# Nanobody design against an antitoxin toxin-binding domain

The target is an antitoxin Xre/MbcA/ParS toxin-binding domain-containing protein from Oscillatoriaceae.

Target sequence: MNPITNPESAEVQDYQARHEQLIEQLRRFMGGQMRYVEIWLNSPHPDLGGLTPQFFIDAGKIEVVESLAWAIEHCLIG

Starting nanobody, numbered sequentially rather than by an antibody scheme: QVQLQESGGGLVQAGGSLRLSCAASGNTLSNLNMGWYRQAPGKEREFVAAISTKGTTLYADSVKGRFTISRDNAKNTVYLQMNSLKPEDTAVYYCASENSSYWGQGTQVTVSS

All structures and effects of sequence changes described here are computed predictions, not measurements.

## CDR2 and CDR1 at the interface

Step 1. Binder Ala50, in CDR2, packs against target Phe55. What does Ala50 to Leu do?

Prediction: The variant is a far poorer predicted binder than the starting design, which remains the reference. No reliable pose emerges, perhaps because leucine needs more room than the ring leaves.

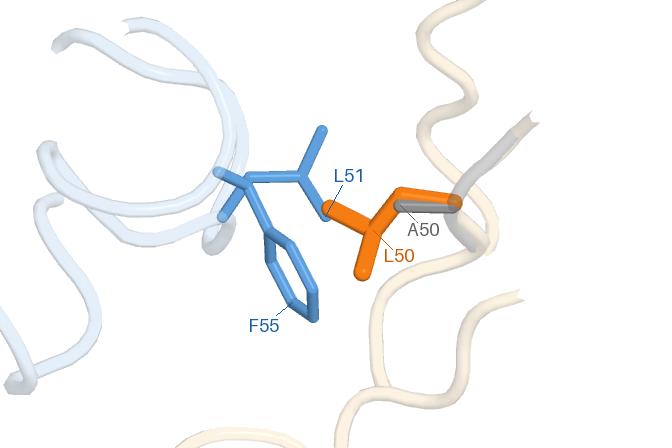
Ala50 to Leu near target Leu51 and Phe55, with the old side chain gray, the new one orange and target residues blue. Only one of the repeated predictions is pictured each time, with dashes for its possible hydrogen bonds; the description keeps to bonds found in a majority of the models.

Step 2. Binder Thr56, in CDR2, rests on target Gly49 and hydrogen-bonds to its backbone. How does Thr56 to Gly fare?

Prediction: It gives a poorer predicted binder, with an uncertain pose. Removing the side chain probably weakens the hold on this target loop.

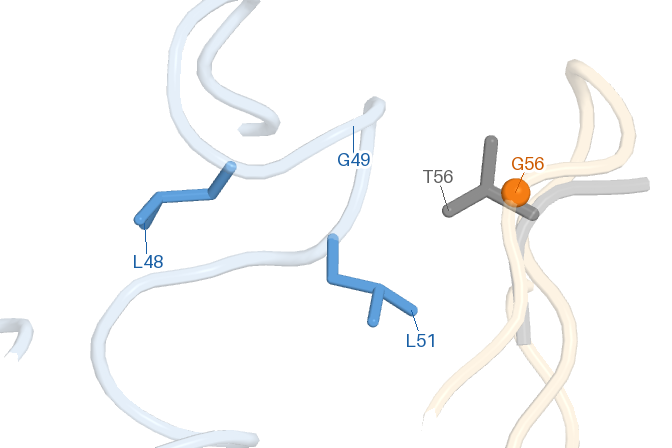
Thr56 to Gly near target Leu48, Gly49 and Leu51.

Step 3. Binder Ser52, also in CDR2, lies against target Leu51. What follows from Ser52 to Gly?

Prediction: A poorer predicted binder results, without a dependable pose. Glycine may give up a close fit and loosen CDR2.

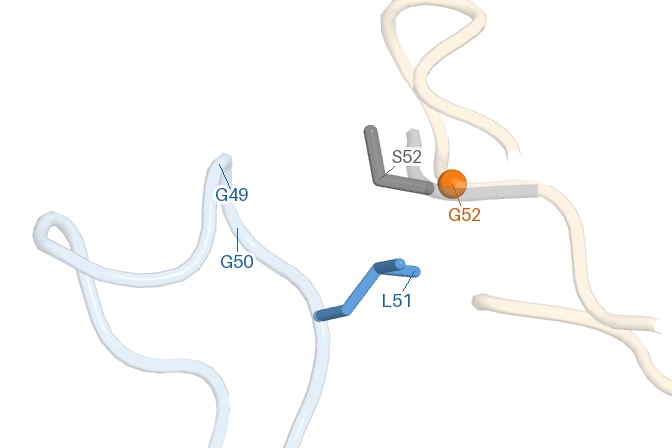
Ser52 to Gly near target Gly49, Gly50 and Leu51.

Step 4. Binder Asn33, in CDR1, hydrogen-bonds to the backbone of target Gly50. What is the effect of Asn33 to Asp?

Prediction: This is a much poorer predicted binder, and its placement is unclear. Aspartate has nearly the same shape, so its charge is the likely problem.

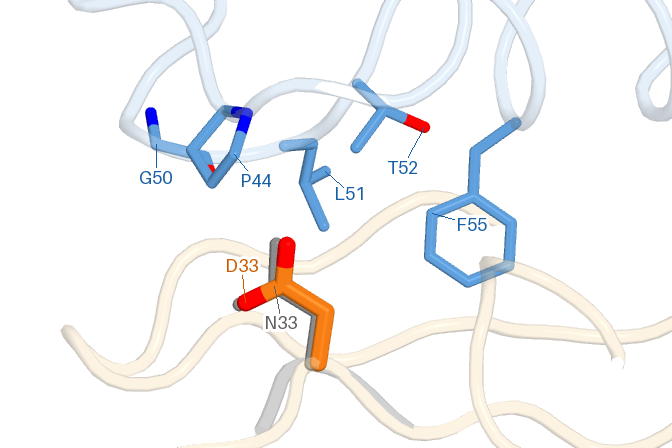
Asn33 to Asp near target Pro44, Gly50 and Phe55.

Step 5. Binder Leu58, in CDR2, packs against target Leu51, Phe55, Phe56, Ala59 and Lys61. How does Leu58 to Phe compare?

Prediction: The replacement makes a far poorer predicted binder with no settled pose. The patch is largely hydrophobic, but a rigid ring may not fit it.

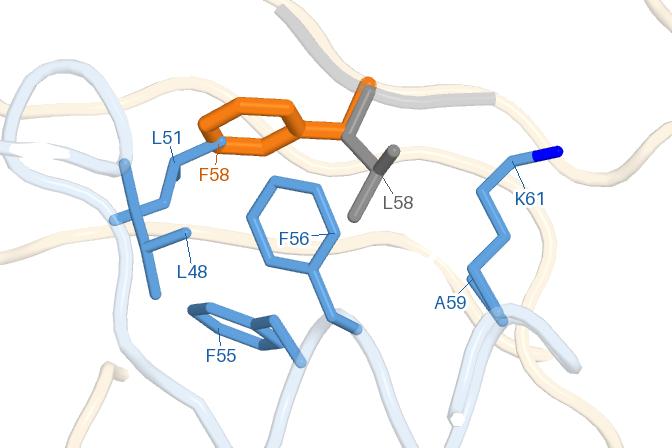
Leu58 to Phe near target Leu51, Phe55, Phe56, Ala59 and Lys61.

## Around target Phe55

Step 6. Binder Met34, in CDR1, only grazes target Phe55. What does Met34 to Ile do?

Prediction: The variant is a better predicted binder and becomes the reference. Isoleucine makes just as little contact, so the contacts do not explain the gain. This position usually faces a nanobody's core, where it might steady CDR1.

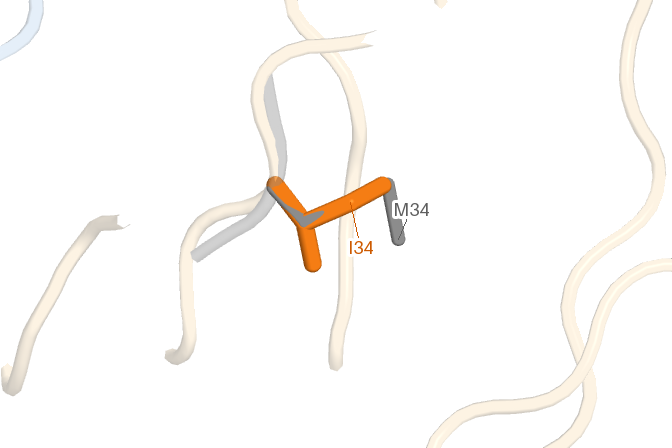
Met34 to Ile, with no target residue near enough to draw.

Step 7. With Ile34 in place, binder Leu58 touches target Phe55, Phe56, Ala59 and Lys61. How does Leu58 to Phe fare in this background?

Prediction: Again it is a far poorer predicted binder, lacking a reliable pose. The repeat supports the idea that the ring fits badly.

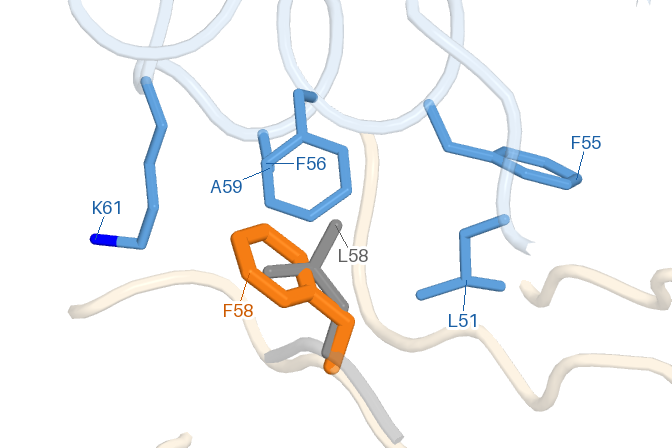
Leu58 to Phe near target Phe55, Phe56, Ala59 and Lys61.

Step 8. At the same hydrophobic patch, what happens with binder Leu58 to Ile?

Prediction: Isoleucine yields a poorer predicted binder. It packs against target Leu51, Phe56, Ala59 and Lys61 but no longer against Phe55. The two side chains are equal in size, which suggests that shape matters.

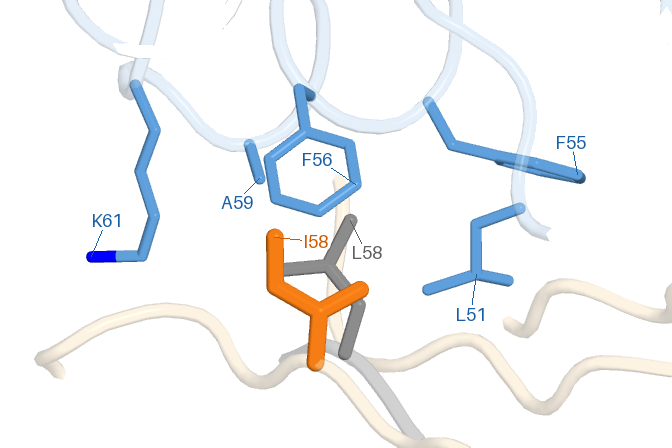
Leu58 to Ile near target Leu51, Phe55, Phe56, Ala59 and Lys61.

Step 9. Next to binder Leu58, Tyr59 in CDR2 brushes target Lys61. What do Leu58 to Ile and Tyr59 to Arg do together?

Prediction: The pair makes a poorer predicted binder, with no trustworthy pose. Isoleucine alone is already unfavorable, so arginine evidently fails to rescue it.

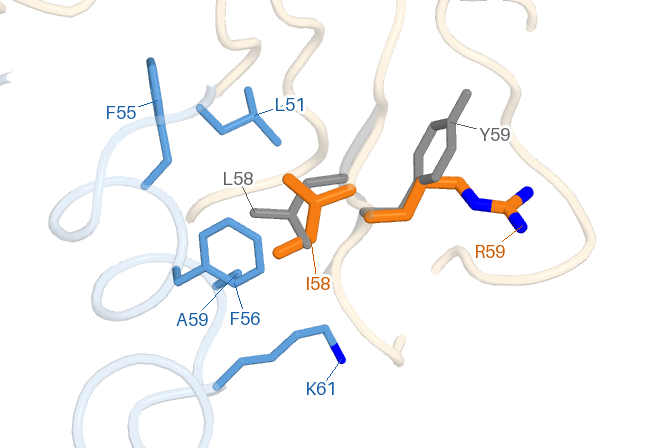
Leu58 to Ile and Tyr59 to Arg near target Phe55, Phe56, Ala59 and Lys61.

## The target's Gly49 loop

Step 10. Binder Thr56 still packs and hydrogen-bonds at target Gly49. What comes of Thr56 to His?

Prediction: The outcome is a much poorer predicted binder whose pose is uncertain. Taken with the glycine variant, this suggests the site suits a compact side chain with a hydroxyl.

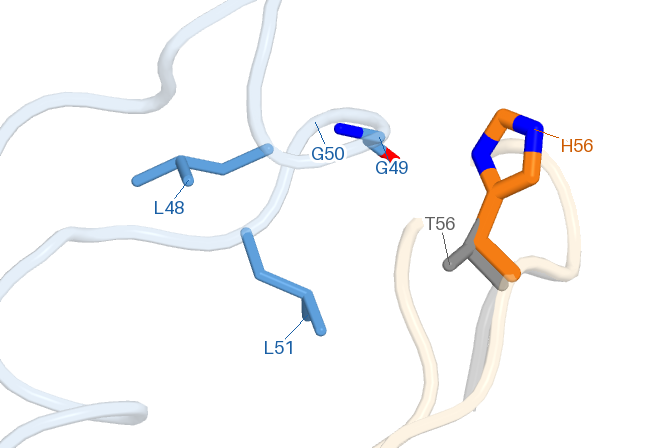
Thr56 to His near target Leu48, Gly49, Gly50 and Leu51.

Step 11. In the reference, binder Ser52 hydrogen-bonds to the backbone of target Gly49 and lies against Gly50 and Leu51. How does Ser52 to Asn fare?

Prediction: Asparagine gives a far poorer predicted binder and no clear pose. It can also hydrogen-bond, but may be too large so close to the target backbone.

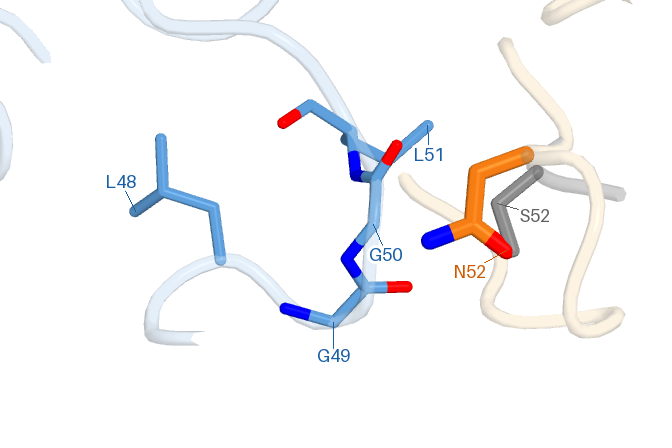
Ser52 to Asn near target Gly49, Gly50 and Leu51.

## CDR3 and the neighboring loops

Step 12. Binder Asn99 and Ser100, in CDR3, have no lasting contact with the target in the reference. What do Asn99 to Ser and Ser100 to Arg do together?

Prediction: They produce a better predicted binder, which becomes the reference. Ser99 grazes target Asn42, while Arg100 packs against target Gln54 and forms a salt bridge with target Asp58. Binder Thr56 also gains contact with target Leu51, and binder Glu98 with target Phe55. The longer reach at position 100 may help, but neither replacement is tested alone.

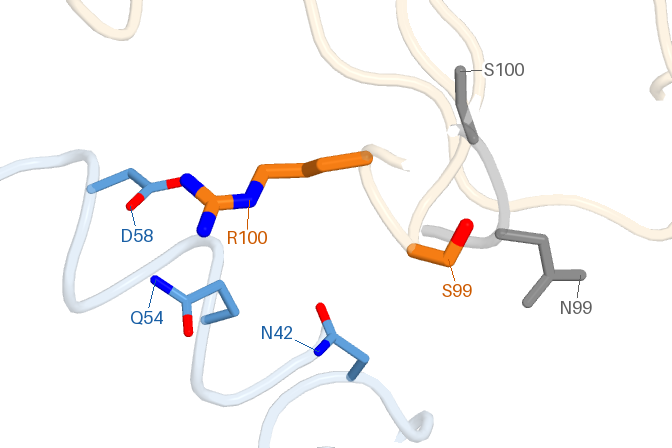
Asn99 to Ser and Ser100 to Arg near target Asn42, Gln54 and Asp58.

Step 13. Binder Asn33 now packs against target Phe55 as well as bonding to the Gly50 backbone. What does Asn33 to Lys do?

Prediction: Lysine makes a far poorer predicted binder. It touches target Pro44 and Phe55 and loses the hydrogen bond. As with aspartate, a charge may be costly in these largely nonpolar surroundings.

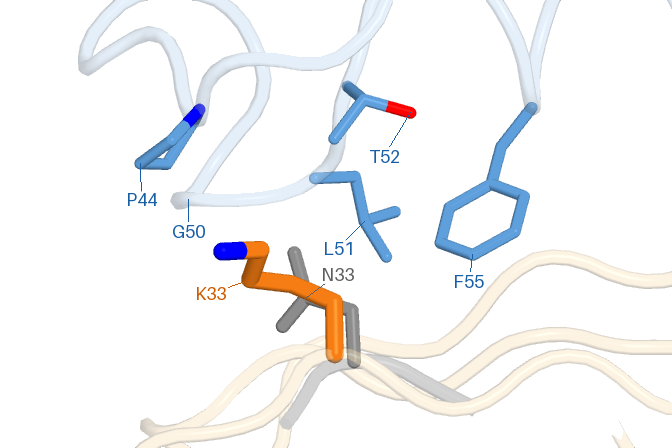
Asn33 to Lys near target Pro44, Gly50 and Phe55.

Step 14. Binder Leu58 sits on the hydrophobic patch, and Arg100 meets target Gln54 and Asp58. How do Leu58 to Glu and Arg100 to Gln fare together?

Prediction: A much poorer predicted binder results, with no dependable pose. A charge against the target's phenylalanines is a plausible cause, although the two effects cannot be separated.

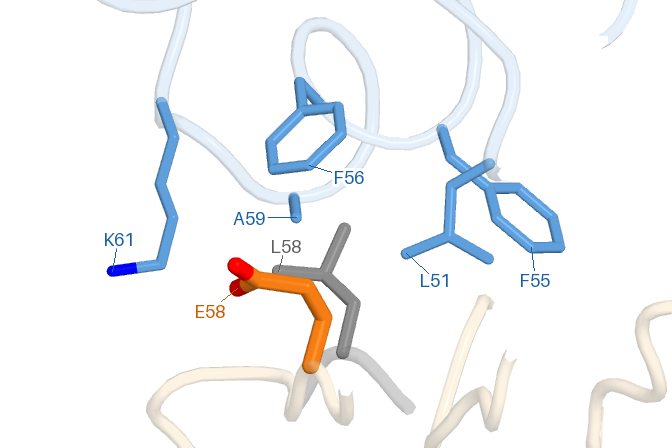
Leu58 to Glu near target Phe55, Phe56, Ala59 and Lys61.

Step 15. In CDR1, binder Asn33 contacts target Gly50 and Phe55, and Gly35 lightly touches Phe55. What follows from Asn33 to Lys with Gly35 to Tyr?

Prediction: This combination is a far poorer predicted binder, and its placement is unresolved. Lysine alone does similar harm, so tyrosine's own effect is unknown.

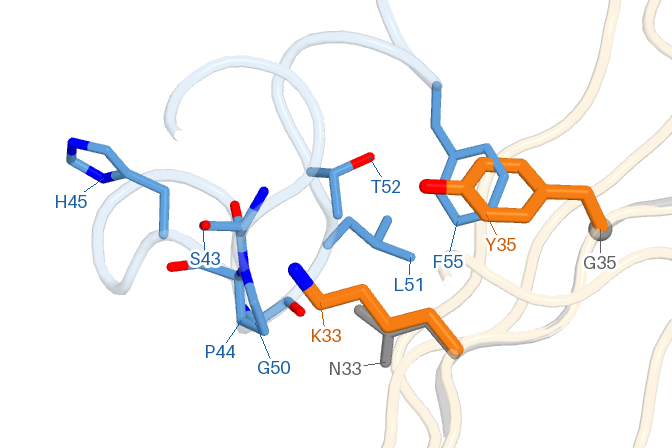
Asn33 to Lys and Gly35 to Tyr near target Pro44, His45, Gly50 and Phe55.

Step 16. Binder Tyr59 makes only glancing contact with target Lys61. What is the effect of Tyr59 to Asp?

Prediction: The variant is an about equally good predicted binder, and the reference keeps tyrosine. Aspartate also just brushes Lys61 and forms no salt bridge, probably because it lies too far away.

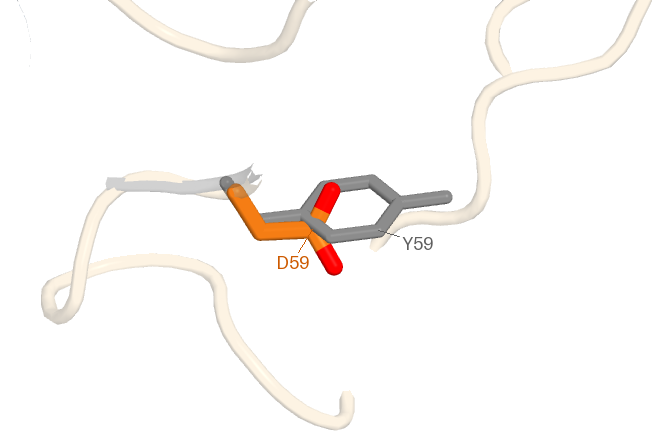
Tyr59 to Asp, with no target residue near enough to draw.

Step 17. Binder Asn33 retains its hydrogen bond to target Gly50 and its packing against Phe55. How does Asn33 to Ala compare?

Prediction: Alanine gives a better predicted binder and is carried into the reference. It only grazes both residues, and binder Glu98 stops packing against target Phe55. These losses do not explain the gain, but the hydrogen bond appears dispensable, and a small, neutral group may fit more easily.

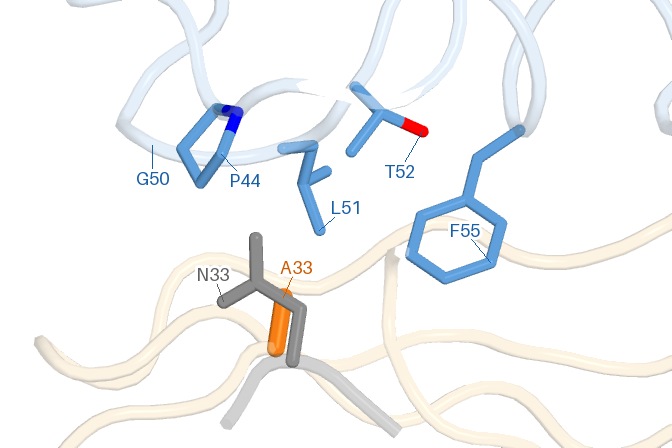
Asn33 to Ala near target Pro44, Gly50 and Phe55.

Step 18. Binder Arg100 packs against target Gln54 and pairs with target Asp58. What does Arg100 to Leu do?

Prediction: As a predicted binder, the variant is about level with the reference, so arginine stays. Leucine lightly touches target Asn42, Gln54, Phe55 and Asp58. The salt bridge thus seems unnecessary, perhaps because an exposed ion pair adds little in water.

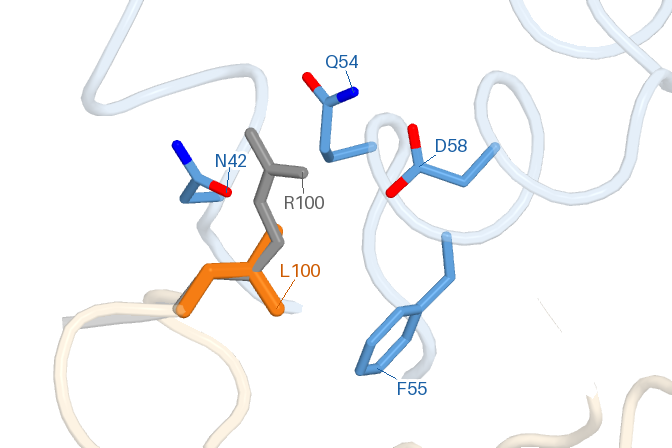
Arg100 to Leu near target Asn42, Gln54, Phe55 and Asp58.

## The whole interface

The best design overall comes from step 17 and combines Asn33 to Ala, Met34 to Ile, Asn99 to Ser and Ser100 to Arg. It is a far better predicted binder than the starting design, with a confidently modelled interface.

Final sequence: QVQLQESGGGLVQAGGSLRLSCAASGNTLSNLAIGWYRQAPGKEREFVAAISTKGTTLYADSVKGRFTISRDNAKNTVYLQMNSLKPEDTAVYYCASESRSYWGQGTQVTVSS

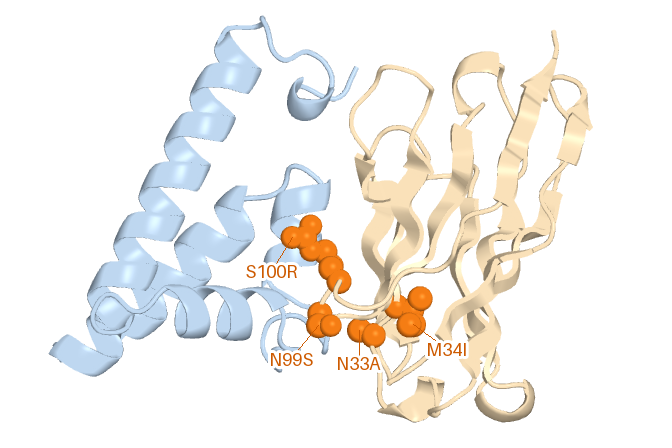
The final complex, with the target pale blue, the binder pale orange and side chains that differ from the start as orange spheres.

The predictions favor a binder that fits closely around target Phe55, using Tyr37, Phe47, Ala50 and Leu58. Binder position 50 does better small, and position 58 prefers leucine to isoleucine or phenylalanine. Compact hydroxyl-bearing residues suit binder positions 52 and 56, which hydrogen-bond to the backbone of target Gly49.

In the framework, binder Tyr37 also hydrogen-bonds to target Asp58, and binder Asp61 forms a salt bridge with target Lys61, although binder Lys64 puts a like charge nearby. Neither these residues nor Phe47 are varied, so their importance is inferred from the model alone.

The predictions also favor alanine at binder position 33, isoleucine at 34, and Ser99 together with Arg100, though leucine serves about as well at 100 and aspartate is tolerated at 59. They argue against either charge at 33, bulkier side chains at 50, 52, 56 or 58, and glycine at 52 or 56.